The surface this nanobody covers is mostly helical, with aromatic, aliphatic and charged side chains lying beside a short, glycine-rich turn. It belongs to a carboxymuconolactone decarboxylase-like domain-containing protein from Pseudomonadota.

Target sequence: MAHAPRLPYPKLASKPFNALLHLSETVWGGSLGKPLVDLVFLRVSQINGCAYCIDMHWRDLVKLGVNERHLNAVAGWREAPFFDARERAALQWAESVARIPHTDPSDEAFAQLQAHFSDAEIAELGFAIATINAWNLLNVSFRNPIPETV

Starting nanobody (VHH): EVQLLESGGGLVQPGGSLRLSCAASGFTFSEYAMSWVRQAPGKGPEWVSGIFAGGGDTYYADSVKGRFTISRDNSKNTLYLQMNSLRAEDTAVYYCARGIFSFFLDYDFIEYRGQGTLVTVSS

Co-folded model of the target and the binder:
Amino acid sequence: MAHAPRLPYPKLASKPFNALLHLSETVWGGSLGKPLVDLVFLRVSQINGCAYCIDMHWRDLVKLGVNERHLNAVAGWREAPFFDARERAALQWAESVARIPHTDPSDEAFAQLQAHFSDAEIAELGFAIATINAWNLLNVSFRNPIPETV
Amino acid sequence: EVQLLESGGGLVQPGGSLRLSCAASGFTFSEYAMSWVRQAPGKGPEWVSGIFAGGGDTYYADSVKGRFTISRDNSKNTLYLQMNSLRAEDTAVYYCARGIFSFFLDYDFIEYRGQGTLVTVSS
Repeated sequence: MAHAPRLPYPKLASKPFNALLHLSETVWGGSLGKPLVDLVFLRVSQINGCAYCIDMHWRDLVKLGVNERHLNAVAGWREAPFFDARERAALQWAESVARIPHTDPSDEAFAQLQAHFSDAEIAELGFAIATINAWNLLNVSFRNPIPETV
Repeated sequence: EVQLLESGGGLVQPGGSLRLSCAASGFTFSEYAMSWVRQAPGKGPEWVSGIFAGGGDTYYADSVKGRFTISRDNSKNTLYLQMNSLRAEDTAVYYCARGIFSFFLDYDFIEYRGQGTLVTVSS
């Protein structure tokens, strides 16, 4: 392991930790479906540089049966032939939202969502993106290490 | 106050079946994902199975896939685990827990679980 964790935050702040976990479970069990949610989680985690979250969501997607070559290419989703129109719209939106305030999510990107998602699903995607950003902030700032064994 | 009470454990021969139940109270059961976790003697906890709040999506550890079935009855606030084709390595105390867990979660931080029910698989 390259560095030690700063704090065992899940134990030290267990009530907010469990509330965030419950939000994650609601998003995973919602109308978007776990594979799309995990794909968004992986991509946002890459943008935020959260190694713990990248490792976890990659492993979850592999367990769901997603091809490892497709996962390895997710950062290049614009060029890769592995992602359908729904996934591409979600990834484009997720990247824009994850980079606030450095980018403004555009009306054009939102229209792409509307072509493939209901209003309720778009709202759920917003919560999915917010949820993973919260995890990324916690795990990066407190240096939560990638587990040695899984 | 959240309470979870497991029952249905016992002694069973290899190849046999048991059905575990978990009575939940003190929270809106239908809004929460639920899990079964087991702990064999001298071992750490092992996640066994999980089910989302709507009861449609179920997940299983590889060690029990095809043999165990998780289910819930939201009208009775009850979680179930049907265990078939039991093996000696299934011997453990089985706990009902609130939440569905992945490798992101450290099982040492399970906020709510019951006191457990013992399953012994032995000839």

Numbering runs sequentially along each chain and follows no antibody scheme. Every structure and every effect on binding described here is computed, and none is measured.

At the start, the binder's CDR1 rests Tyr32 on target His22 and Ala33 on target Glu25. In CDR2, Phe52 lies against target Trp28 and Gly29, and Tyr59 against target Lys34 and Leu64. In CDR3, Ile100, Phe101, Phe104 and Glu111 meet target Glu25, Leu21, Trp135 and Asn18, respectively. Each step makes one mutation in the working design, the best variant so far, and is compared with it.

What does L105M do in CDR3? The calculation favors it, and it enters the working design. The binder's Leu105 has no consistent partner, whereas Met105 lies against target Pro147. The longer, more flexible methionine may reach a nonpolar patch that branched leucine misses.

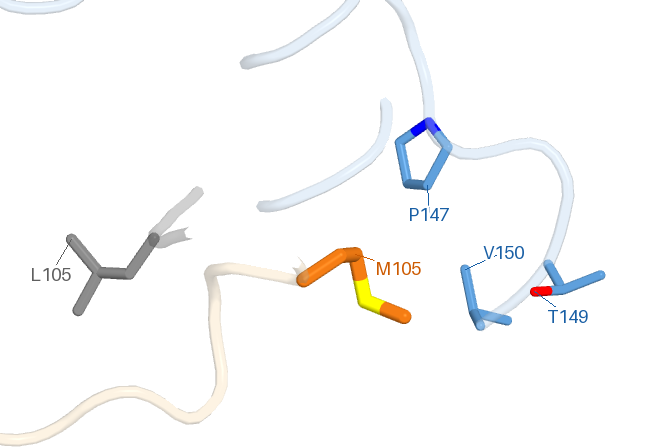
L105M near target Pro147, Thr149 and Val150, with the old binder laid onto the new pose; close-ups show the old side chain in gray, the new in orange and target residues in blue. Only one of the repeated predictions is pictured each time, with dashes for its possible hydrogen bonds; the description keeps to bonds found in a majority of the models.

How does E31Y fare in CDR1? It is strongly disfavored, so Glu31 stays. This binder glutamate only grazes target His22, yet with a large, neutral tyrosine in its place the nanobody cannot be positioned reliably. So light a contact does not explain so large an effect.

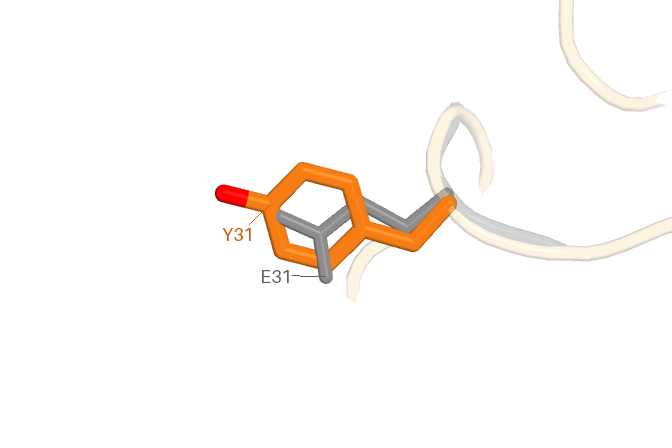
E31Y laid onto the earlier pose, with no target residue near enough to be drawn.

What follows from G99R, at the start of CDR3? The calculation heavily disfavors it, and the glycine is kept. The binder's Gly99 just brushes target Glu25, and the arginine variant has no trustworthy placement. Although arginine could in principle pair with that glutamate, there may be too little room for it at the base of the loop.

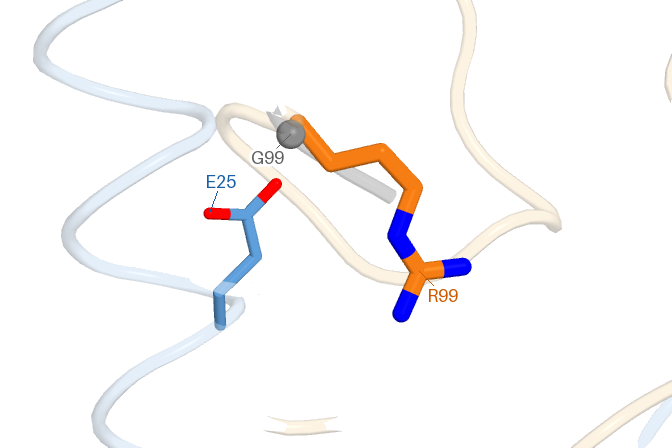
G99R laid onto the earlier pose, beside target Glu25.

What happens when E111K reverses a charge in CDR3? It is disfavored by a wide margin and is dropped. The binder's Glu111 lies against target Asn18 and hydrogen-bonds to it, while with lysine the complex becomes uncertain. A lysine side chain cannot accept a hydrogen bond, so the mutation may remove an anchor that this version of the binder depends on.

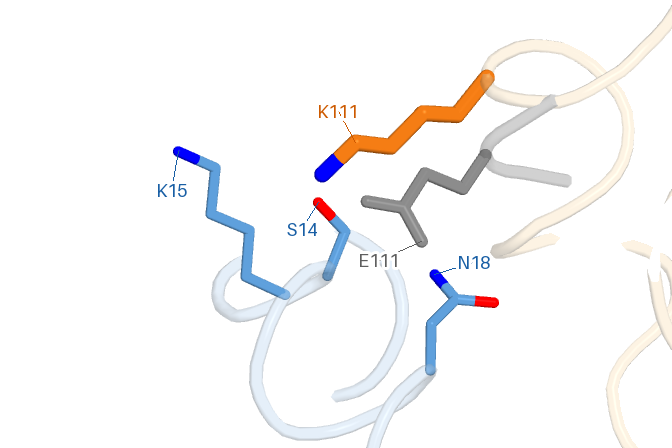
E111K laid onto the earlier pose, near target Ser14, Lys15 and Asn18.

How does the design respond to G55N in CDR2? The calculation strongly favors it, and Asn55 joins Met105 in the working design. Binder Gly55 makes no lasting contact. Asn55 hydrogen-bonds to the backbone of target Trp28, Gly29 and Gly30, and it also rests on Gly29 and bonds with it main chain to main chain. Glycines leave the backbone exposed where this helix ends, which plausibly suits a small amide.

Elsewhere, binder Met105 leaves target Pro147, and binder Glu111 loses its hydrogen bond to target Asn18. The gain at the turn appears to outweigh both losses.

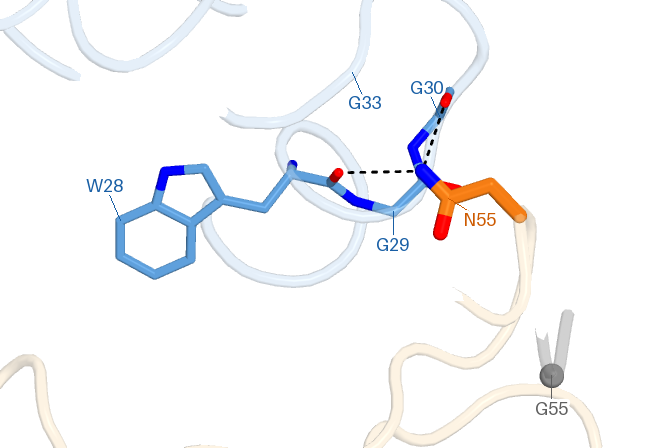
G55N with target Trp28, Gly29, Gly30 and Gly33, the old binder laid onto the new pose.

What about S102N in CDR3? The calculation is about indifferent, so Ser102 remains. The binder's serine skims target Met56 and Asp60, and asparagine skims only Asp60. Next door, binder Phe103 gains contact with target Lys63 but gives up Trp28 and a backbone hydrogen bond to Tyr52, while binder Phe104 leaves target Phe17. The loop seems to trade contacts with little net effect.

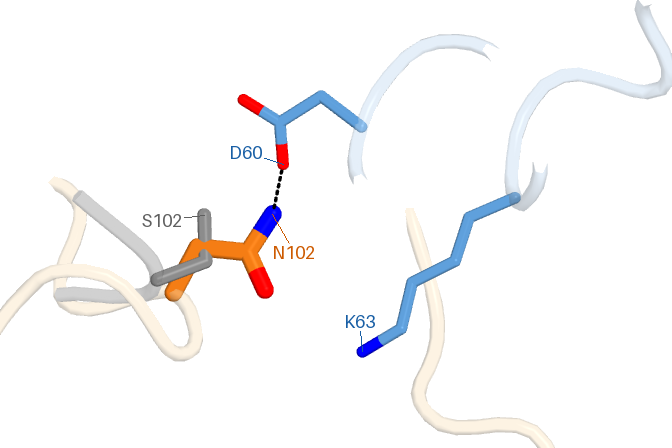
S102N beside target Asp60 and Lys63.

What does E111K do now that Asn55 is present? This time it is neither favored nor disfavored to any clear degree, and Glu111 is retained. Here the binder's glutamate touches target Asn18 without a hydrogen bond, and the lysine only just reaches target Ser14. Binder Glu31 gains a backbone hydrogen bond to target His22, while binder Phe109 leaves target Pro10 and Lys11. With CDR2 anchored and the Asn18 bond already absent, position 111 probably matters less.

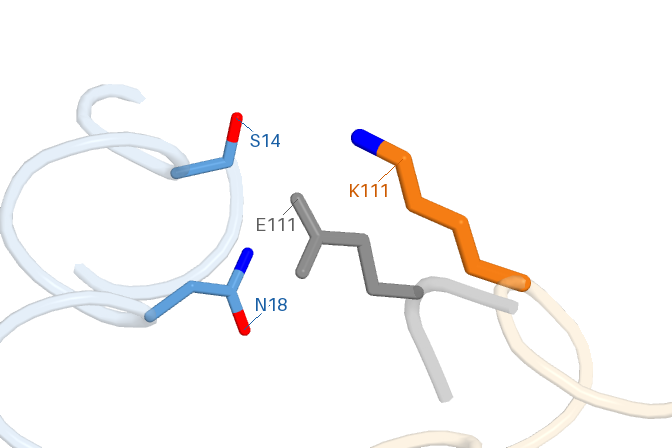
E111K beside target Ser14 and Asn18.

Where does Y59D take the design? The calculation disfavors this CDR2 mutation, and it is set aside. The binder's Tyr59 lies across target Lys34 and Leu64, whereas Asp59 forms a salt bridge with target Lys63. Binder Tyr60 adds a backbone hydrogen bond to that lysine, and binder Phe103 meets target Asp60.

However, Phe103 loses its backbone bond to target Tyr52, and binder Phe104 and Phe109 part from target Trp135 and Lys11, respectively. The new charge pair apparently does not repay the lost aromatic packing.

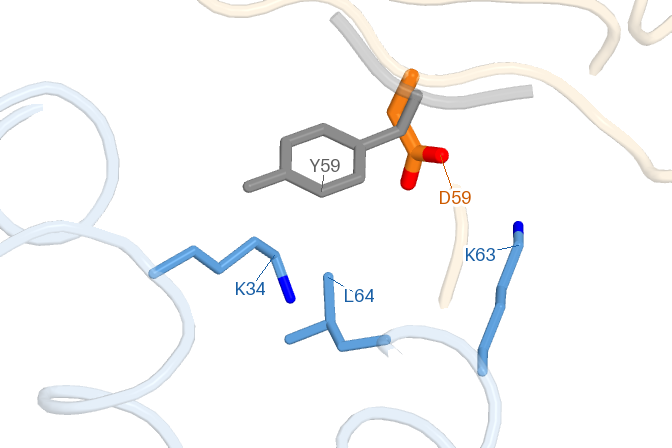
Y59D among target Lys34, Lys63 and Leu64.

What comes of N55K? It is strongly disfavored, and the working design keeps Asn55. The asparagine's hydrogen bonds to the target backbone give way to a glancing contact between lysine and target Gly30. Binder Phe52, Tyr59 and Phe109 also lose touch with target Gly29, Leu64 and Lys11, respectively. A long, flexible amine seems a poor substitute for a compact amide at this turn.

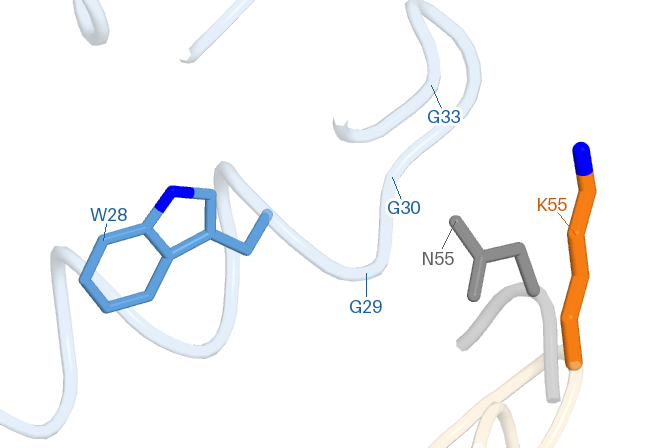
N55K with target Trp28, Gly29, Gly30 and Gly33.

How is G99P received? The calculation disfavors it sharply, so Gly99 stays. In place of the binder glycine's faint contact with target Glu25, there is no dependable pose to inspect. Proline restricts the backbone and arginine adds bulk, so the two results together suggest that CDR3 needs glycine's small size or flexibility here.

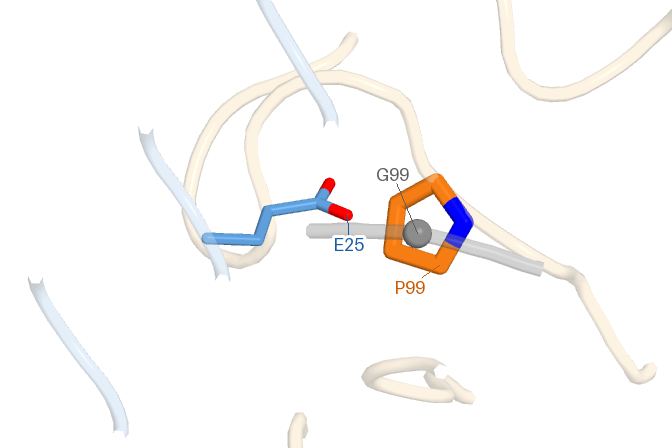
G99P laid onto the earlier pose, next to target Glu25.

What is the effect of Y59K? It is heavily disfavored and is not carried forward. The binder loses the tyrosine's packing against target Lys34 and Leu64 and places a positive charge close to Lys34. Repulsion on top of lost packing probably explains the result, despite a new salt bridge from binder Asp62 to target Lys63.

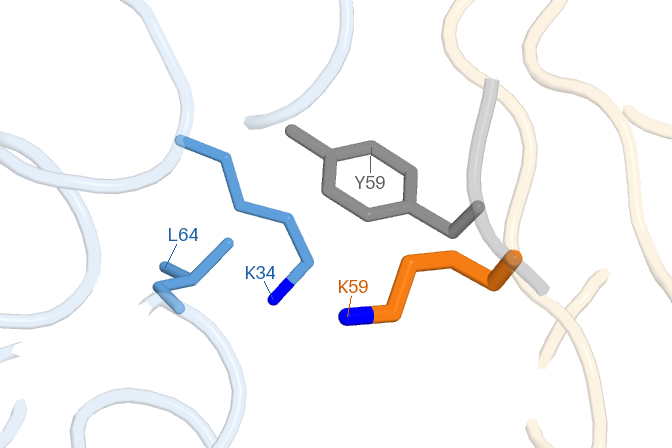
Y59K beside target Lys34 and Leu64.

What does I100F change in CDR3? It is favored by the calculation and becomes part of the working design. Like the isoleucine, binder Phe100 lies on target Glu25 and makes a backbone hydrogen bond to it, but the ring also reaches target Lys34. Binder Glu31 gains a backbone hydrogen bond to target His22 as well. The benefit may come from covering the nonpolar stems of these charged target residues while preserving the existing bond.

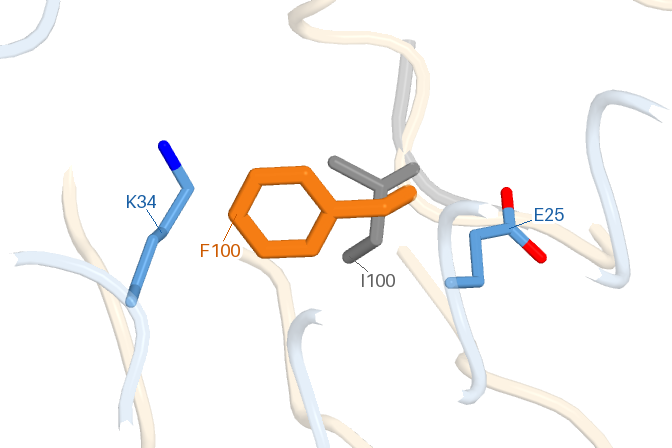
I100F with target Glu25 and Lys34.

How does N55Y fare in this working design? The calculation disfavors it by a large margin, leaving Asn55 in place. Binder Tyr55 rests against target Gly30 and Ser31, but the hydrogen bonds to the backbone of target Trp28, Gly29 and Gly30 disappear, and the nanobody shifts position. The ring is probably too large to sit where the amide does.

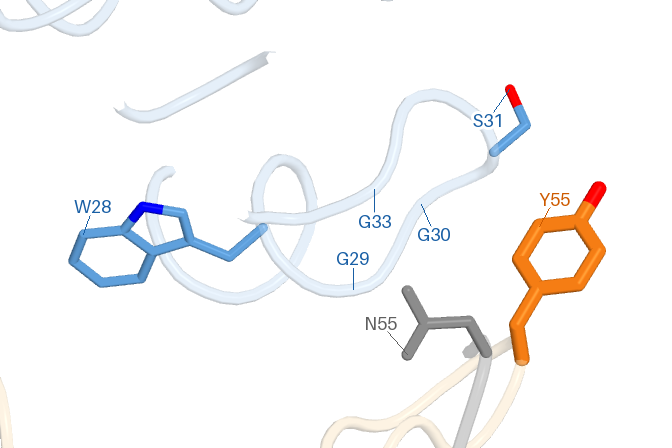
N55Y near target Trp28, Gly29, Gly30, Ser31 and Gly33.

What does Y59K do alongside Phe100? Again it is strongly disfavored, and Tyr59 is kept. The binder's tyrosine still covers target Lys34 and Leu64, while the lysine variant yields no credible arrangement of the complex. The like-charge encounter seen earlier is a possible cause, though no contacts can confirm it here.

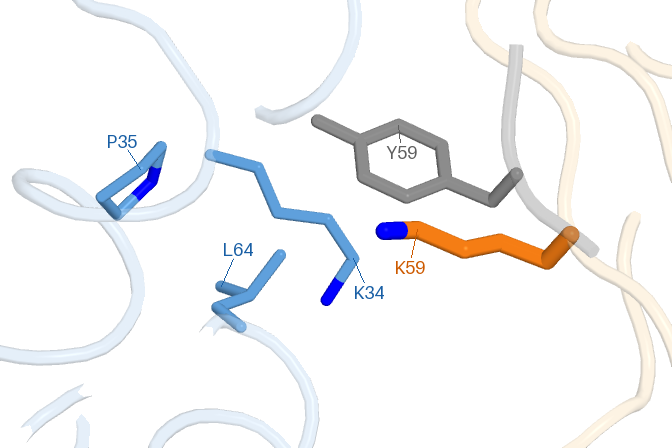
Y59K near target Lys34, Pro35 and Leu64.

And what does N55K do alongside Phe100? It is disfavored, though less severely than before, and the working design is unchanged. Binder Lys55 only skirts target Gly29, Gly30 and Ser31, without the asparagine's hydrogen bonds, and binder Glu31 loses its backbone bond to target His22. The added packing from Phe100 may cushion the loss.

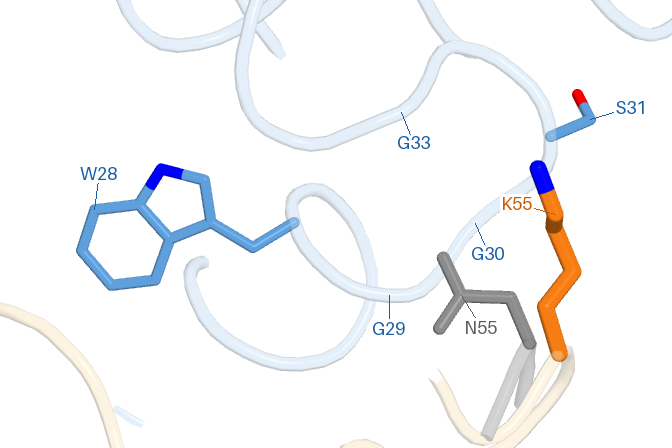
N55K near target Trp28, Gly29, Gly30, Ser31 and Gly33.

The best design of the series carries L105M, G55N and I100F. The calculation favors it strongly over the start, and its interface is predicted with confidence.

Final nanobody: EVQLLESGGGLVQPGGSLRLSCAASGFTFSEYAMSWVRQAPGKGPEWVSGIFAGNGDTYYADSVKGRFTISRDNSKNTLYLQMNSLRAEDTAVYYCARGFFSFFMDYDFIEYRGQGTLVTVSS

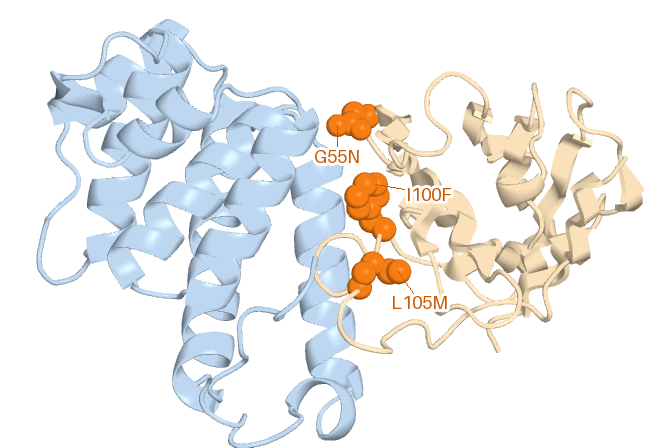
The whole final complex, with the target in pale blue, the binder in pale orange and the side chains that differ from the start as orange spheres.

Against this target, the predictions favor above all a compact hydrogen-bonding side chain at binder position 55, where asparagine meets the backbone of target Trp28, Gly29 and Gly30. They favor aromatic rings nearby: binder Tyr59 on target Lys34 and Leu64, and binder Phe100 on target Glu25 and Lys34. Binder Phe52 shares that patch, while binder Tyr32, Ala33 and Phe109 extend the modelled interface over target His22, Glu25, Pro10 and Phe17, although no step tests those binder positions.

Methionine at binder position 105 is favored when introduced, but its target contact does not persist, and position 102 takes serine or asparagine about equally. Glutamate is the safer choice at 111, where it again hydrogen-bonds to target Asn18 in the final model. The predictions favor keeping the binder's Gly99 and Glu31, and they argue against arginine or proline at 99, tyrosine at 31, lysine or tyrosine at 55, and a charged aspartate or lysine in place of the ring at 59.